# Mutations in a minibinder against a Rhodobacterales acetolactate synthase

The target was an acetolactate synthase from Rhodobacterales, or possibly one domain of it.

Target sequence: MTAPDLSAQETAAVALPSGLVVNYLDRIDESPTWRYRYIAPALDEDAVDFAAVAEDMEVLCATHALPQLQHDGRSPERIIVSLMSEKLDFGVMSPEVRQFFESYRVEDNLCIWEVF

The site centered on a target strand, flanked by a methionine- and proline-bearing loop, a helix, several arginines and the aromatic residues near the C terminus. The 74-residue binder paired its third strand with that strand, while its second strand, helix and loops added contacts.

Starting binder: MRLKATITLEKEEDGSYLARIQVEDVEKGKPIISFSVMVPTKDEEELKEIVRRRLEENGYDVSNAEIEVEIIEQ

The predicted pose of the binder on its target:
Amino acid sequence: MTAPDLSAQETAAVALPSGLVVNYLDRIDESPTWRYRYIAPALDEDAVDFAAVAEDMEVLCATHALPQLQHDGRSPERIIVSLMSEKLDFGVMSPEVRQFFESYRVEDNLCIWEVF
Amino acid sequence: MRLKATITLEKEEDGSYLARIQVEDVEKGKPIISFSVMVPTKDEEELKEIVRRRLEENGYDVSNAEIEVEIIEQ
Repeated sequence: MTAPDLSAQETAAVALPSGLVVNYLDRIDESPTWRYRYIAPALDEDAVDFAAVAEDMEVLCATHALPQLQHDGRSPERIIVSLMSEKLDFGVMSPEVRQFFESYRVEDNLCIWEVF
Repeated sequence: MRLKATITLEKEEDGSYLARIQVEDVEKGKPIISFSVMVPTKDEEELKEIVRRRLEENGYDVSNAEIEVEIIEQ
């Protein structure tokens, strides 16, 4: 079981460079893709800066998701970082819940923002 | 389902575009999904396909969705 031994995981808030605060929710194994999901209540605020949130997600990929996967012995080809203002099941679209996501290709131990 | 994708394009030095995309349910009128992507085109139909693909990649069933696109160039 590679899931964090994290009885306190839901209380561990992480402050990102923009000032956005997120809590890690879970990860989903869709090898070779891994999805990392985070709760960020402030996403519902009117003043959310899209560019800053995008940069925060890159930081989450580089400093949390990829290192955790590598520590667990995984070799992901792709990581998707997903933020939601409150918890939703995967694939649910709700007008009451703001969601952001970004995709990263993993190359040479780096998160490379995926060009379409 | 009727979705509207508002796509803000910023041209990059290499000639590609940074596309910032906000998707809303047309009947509710507020953004629900946001993401960004670098794209080589500002063609409306190509951008619509990119939006659909990214939504499907994230598990949303949009195969029968009507997706309207509004492009804002900066």

All structures and outcomes here were computed predictions, untested by experiment. Each variant was compared with the parent, the best design up to that point, and every mutation was in the binder.

1. V37->I enlarged a third-strand valine that lay against target F116. Predicted binding was essentially unchanged. Isoleucine met the same ring, and its extra carbon apparently added little.

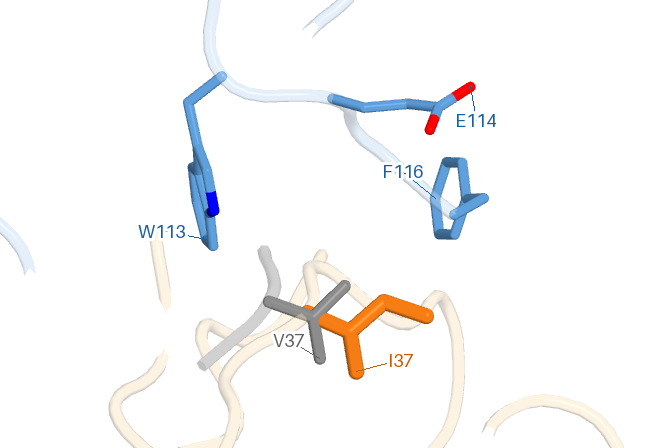
V37->I near target W113, E114 and F116, with the old side chain gray, the new one orange and target residues blue. In every panel, a dashed line is a polar contact in that particular model; some don't hold up in repeat predictions, and the text doesn't count them.

2. N58->M replaced a helix asparagine that hydrogen-bonded to target R35 and touched target F101. The variant was predicted to bind worse. Methionine kept F101 and reached target I80 but lost the hydrogen bond, suggesting that extra nonpolar contact could not replace the fit of the small amide.

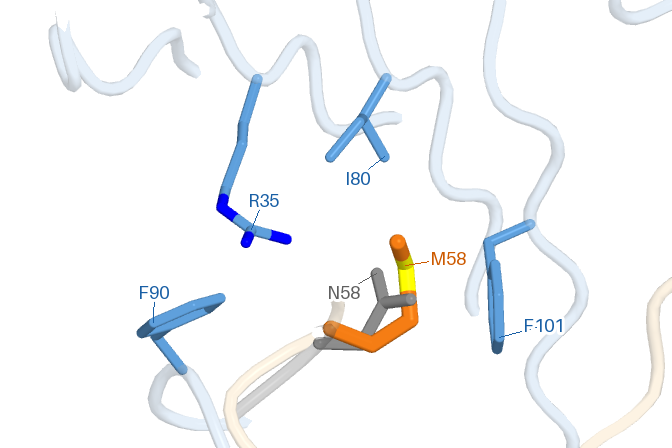
N58->M among target R35, I80, F90 and F101.

3. N58->V put a short, branched side chain in place of the same asparagine, between target R35 and F101. The calculation disfavored it. Valine touched target I80 and F101 without bonding to R35, so methionine's length was probably not the whole problem.

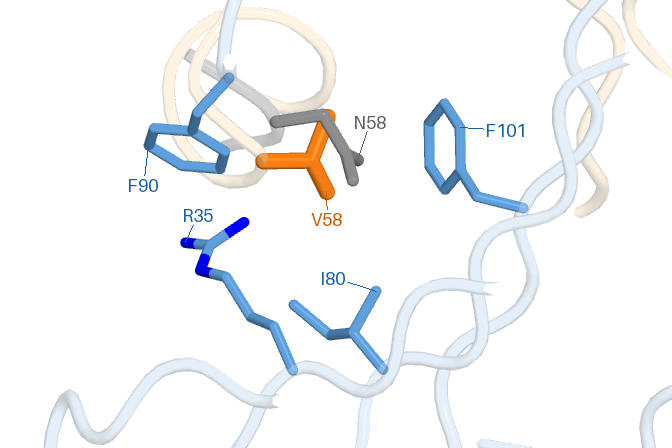
N58->V with target R35, I80, F90 and F101.

4. S36->N altered a third-strand serine that touched target F50 and W113 and hydrogen-bonded to target E102 through both backbone and side chain. This was predicted to impair binding. Asparagine retained E102 and W113 but lost F50, and binder R20 left target A51. The larger group may have fitted this spot less closely.

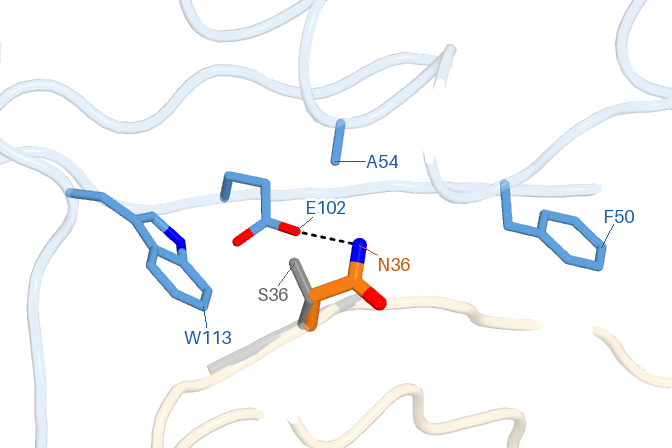
S36->N beside target F50, A54, E102 and W113.

5. E57->R reversed the charge of a helix glutamate that formed a salt bridge with target R78 and a backbone hydrogen bond to target R35. Predicted binding was far weaker, and the binder could not be placed reliably. An attraction had most likely become a repulsion beside those arginines.

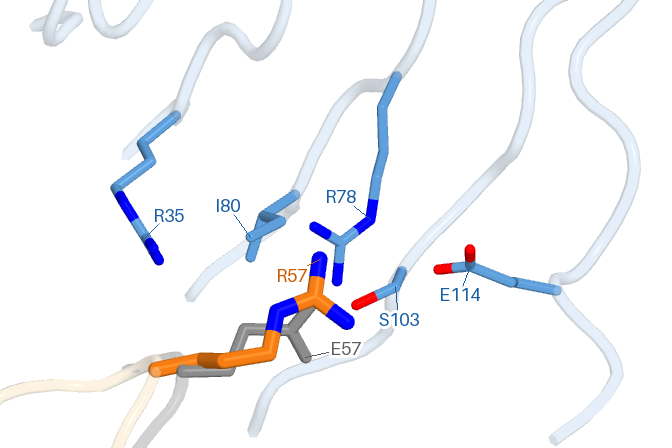
E57->R laid onto the parent's pose, near target R35, R78 and E114.

6. M38->W changed a third-strand methionine that rested on target W113 and V115 and shared a backbone hydrogen bond with target F116. The calculation had no clear preference. Tryptophan kept only V115, which suggested some slack at this end of the strand.

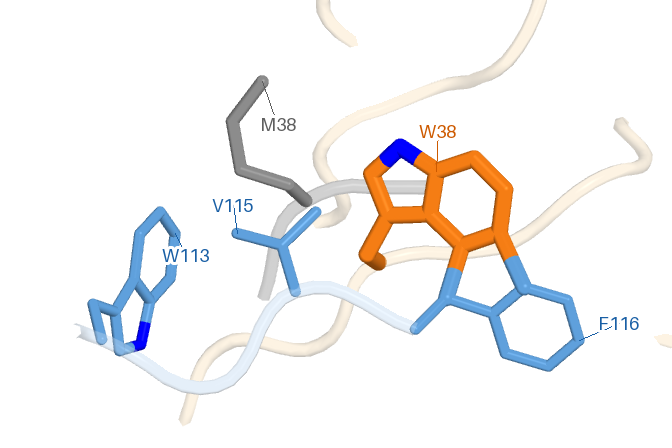
M38->W next to target W113, V115 and F116.

7. Y60->H replaced a loop tyrosine that nestled against target G91, V92, M93, Q99 and F101 and hydrogen-bonded to Q99. The result was a much poorer predicted binder, with no dependable pose. The smaller, more polar imidazole probably could not cover that surface while also reaching Q99.

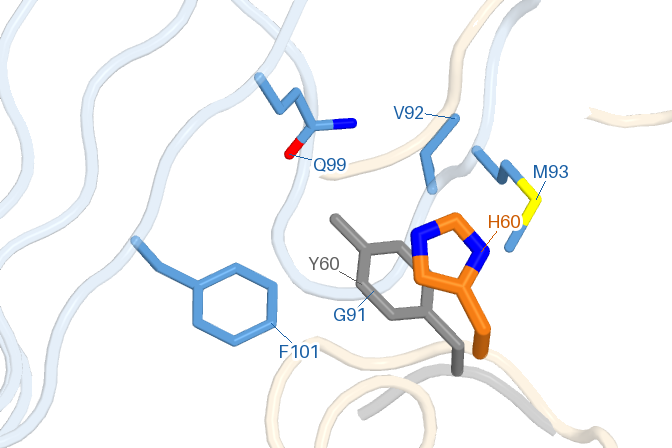
Y60->H overlaid on the parent's pose, with target G91, V92, M93, Q99 and F101.

8. M38->L put leucine where methionine had met target W113, V115 and the F116 backbone. It was predicted to bind about as well as the parent. Leucine preserved all those contacts, as might be expected of a similar nonpolar residue. Binder R20 lost target A51 at no evident cost.

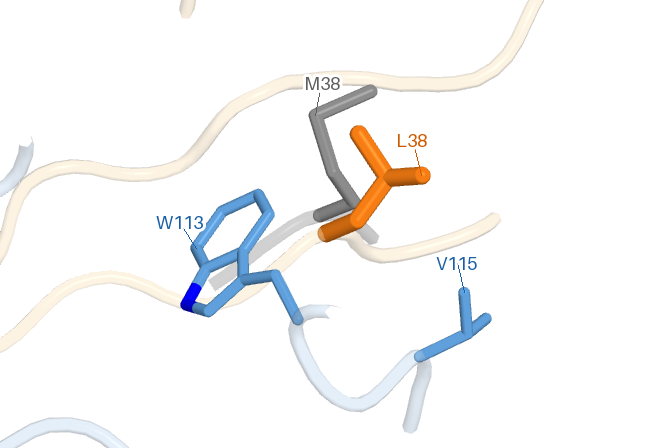
M38->L beside target W113 and V115.

9. I32->D placed an acid in the third strand, where isoleucine touched target M93 and P95 and paired with the target Q99 backbone. Predicted binding weakened. Aspartate kept the pairing and formed a salt bridge with target R98, but left M93 and P95. Elsewhere, binder P31 and P40 gained contacts, while binder K28 lost target P95 and binder R20 lost target A51. The new charge pair apparently did not repay the lost nonpolar packing.

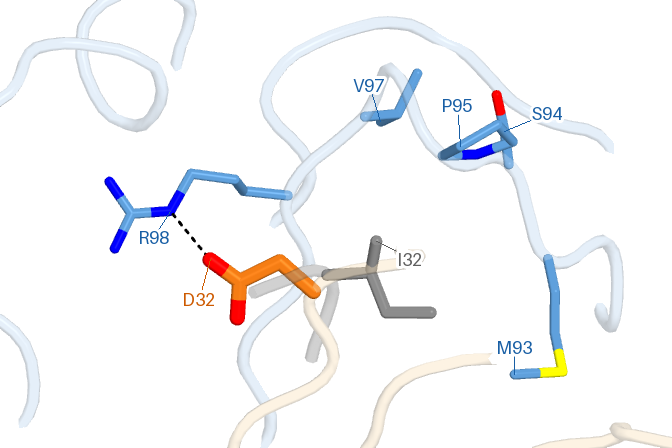
I32->D near target M93, P95 and R98.

10. K30->F substituted a loop lysine that had no persistent contact with the target. The mutation was disfavored by the calculation. Phenylalanine only grazed target P95 and may have been left largely exposed, though the contacts gave no clear explanation.

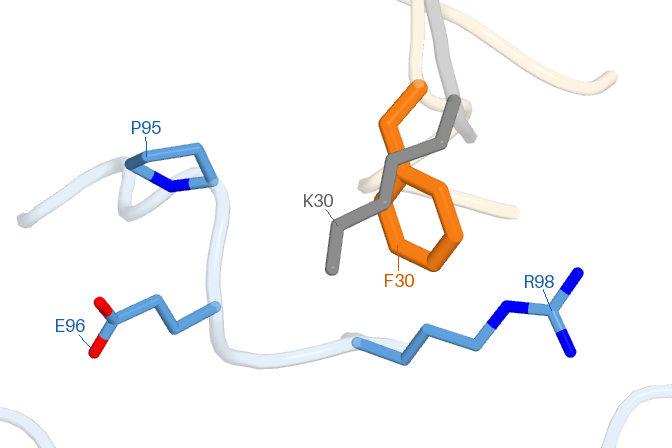
K30->F with target P95, E96 and R98.

11. F35->M exchanged a third-strand ring lying against target F101 for a flexible side chain. Predicted binding stayed about level. Methionine still met F101, although binder M38 lost target W113. Nonpolar contact here seemed sufficient without an aromatic ring.

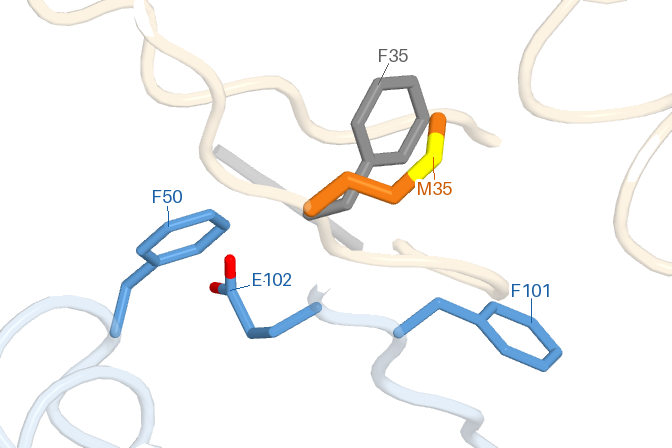
F35->M alongside target F50, F101 and E102.

12. I33->H replaced a third-strand isoleucine that sat against target M93 and F101. The variant was predicted to bind far worse, and no trustworthy pose emerged. A polar ring was probably a poor match for those two hydrophobic neighbors.

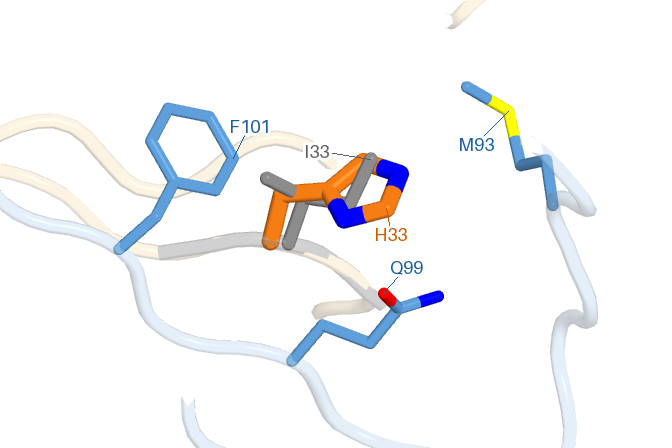
I33->H among target M93, Q99 and F101.

13. S34->Y enlarged a third-strand serine that touched target F50 and F100, hydrogen-bonded to target R98 and paired with the backbone of target Q99 and F101. This was predicted to improve binding, and the variant became the parent. Tyrosine kept every one of those interactions and also lay against R98. Its ring likely buried more surface while still offering a hydroxyl.

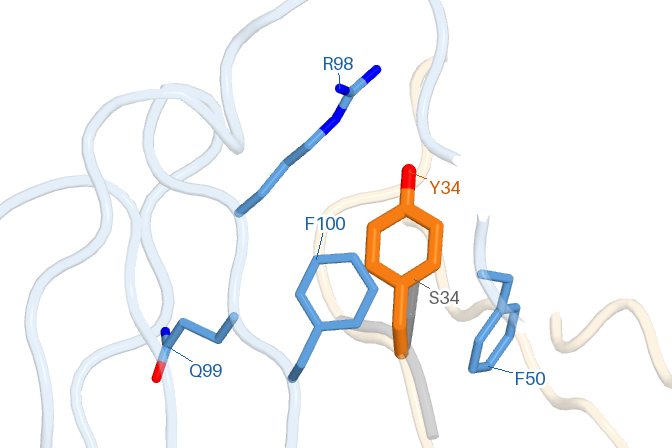
S34->Y with target F50, R98, Q99 and F100.

14. N58->H, made in the Y34 parent, put an imidazole where asparagine contacted target R35 and F101. It was a poorer predicted binder. Histidine kept both the hydrogen bond and the packing, but binder R54 lost its salt bridge to target E114. Bonding to R35 was thus not enough, and asparagine's size and shape probably mattered too.

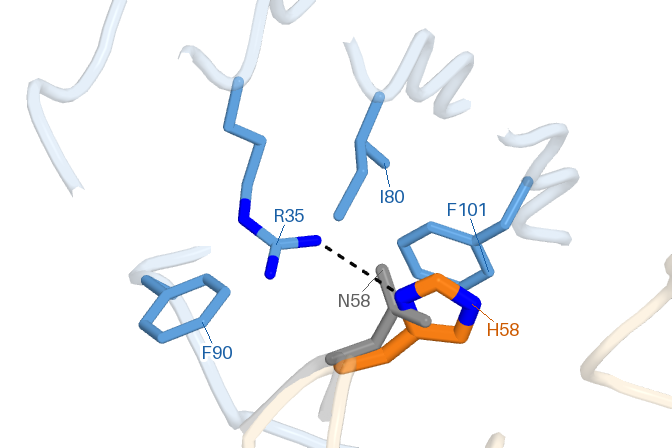
N58->H near target R35, I80, F90 and F101.

15. Q22->L removed the amide of a second-strand glutamine that rested on target F50. The calculation strongly disfavored it. Leucine made no lasting target contact, and binder Y34 lost its hydrogen bond to target R98. Glutamine may have helped organize this corner, although these changes did not fully explain so large an effect.

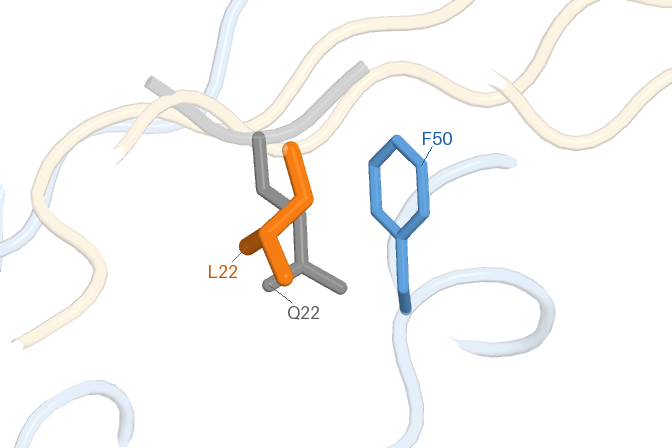
Q22->L and target F50.

16. F35->K introduced a charge where phenylalanine lay against target F101. Predicted binding was much weaker. Lysine still touched F101 and hydrogen-bonded to target S103; binder Y60 gained contact with F101, while binder Y34 lost its bond to target R98. Since methionine had been tolerated, the likely cost was partly burying a charge.

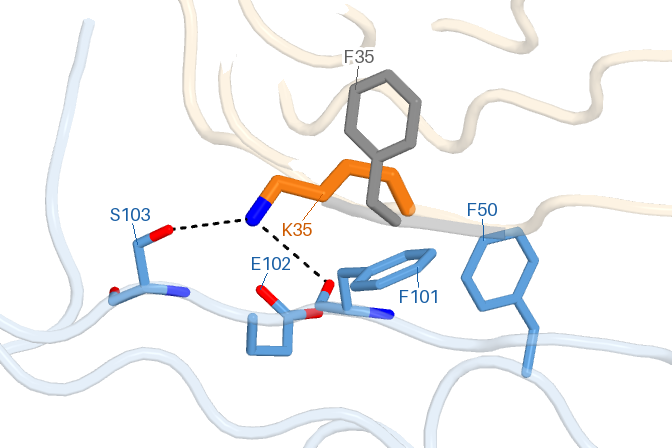
F35->K beside target F50, F101, E102 and S103.

17. M38->R put a charge in place of the methionine on target W113 and V115. This made little difference to predicted binding. Arginine lost W113 but kept V115 and the backbone bond to target F116. Its aliphatic stem could presumably pack while the charged tip stayed in solvent.

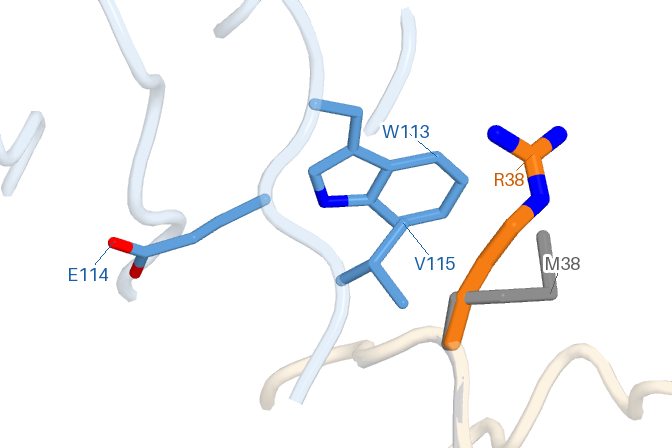
M38->R with target W113, E114 and V115.

18. D25->F replaced a second-strand aspartate that had no persistent contact with the target. The variant was predicted to bind far better and became the parent, carrying Y34 with it. Phenylalanine settled against target M93 and P95, while binder R53 lost target F116. The gain probably came from covering more of the target's hydrophobic loop, perhaps helped by removing a nearby charge.

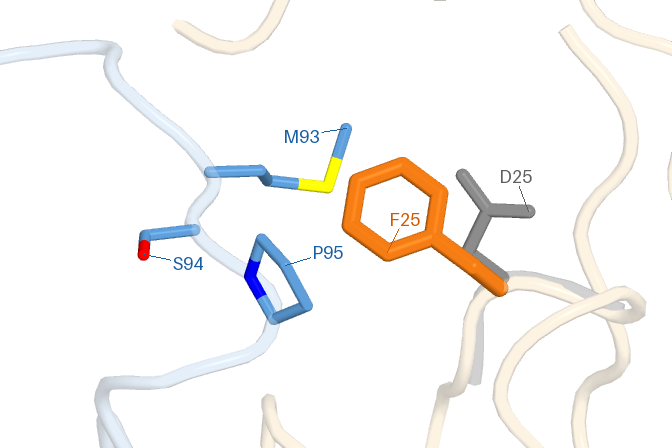
D25->F near target M93, S94 and P95.

19. I32->F enlarged the isoleucine that, in this parent, touched target P95 and paired with the target Q99 backbone. Predicted binding was about the same, so the parent was retained. The ring kept those contacts and added target M93 and S94. However, binder I33 lost M93, binder Y34 lost its bond to target R98, and binder Y60 no longer packed against Q99. Gains and losses may have cancelled around an already occupied loop.

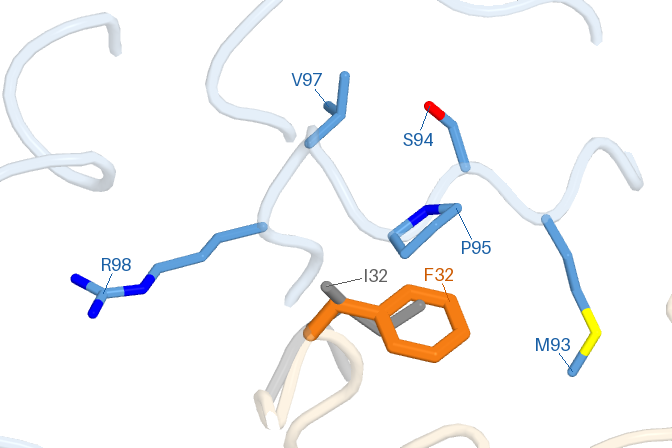
I32->F among target M93, S94, P95 and R98.

The best design combined S34->Y and D25->F. It was predicted to bind far better than the starting binder, and its interface was modelled with confidence.

Final binder: MRLKATITLEKEEDGSYLARIQVEFVEKGKPIIYFSVMVPTKDEEELKEIVRRRLEENGYDVSNAEIEVEIIEQ

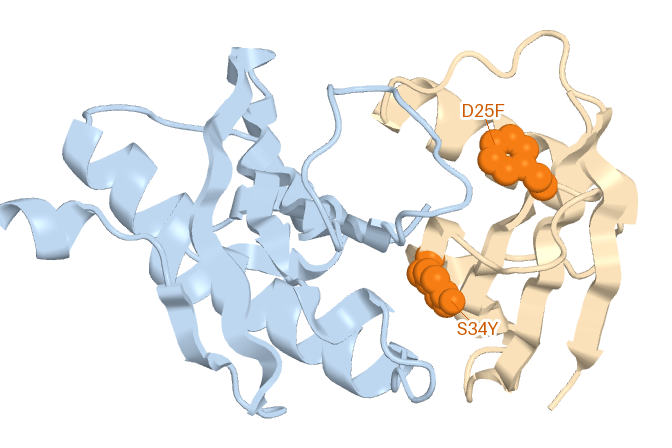
The final complex, with the target pale blue, the binder pale orange and the mutated side chains F25 and Y34 as orange spheres.

Against this target, the predictions favored a binder strand paired, through positions 32 and 34, with the backbone of target Q99 and F101, and surrounded by hydrophobic packing. That meant phenylalanine at binder position 25 over target M93 and P95, with nonpolar side chains at binder positions 32, 33 and 35. Tyrosine suited binder positions 34 and 60, combining broad contact with hydrogen bonds to target R98 and Q99, respectively.

The favored polar residues were a small serine at binder position 36 beside target E102, an acid at 57 facing target R78, and asparagine at 58 beside target R35. Glutamine was also strongly preferred to leucine at binder position 22, though it had no steady target contact in the final complex. Binder position 38 accepted varied side chains, and 37 took either valine or isoleucine. The predictions argued against a positive charge at binder position 57, charged or polar groups in the strand's hydrophobic contacts, histidine in place of Y60, and an aromatic ring at 30 that scarcely reached the target.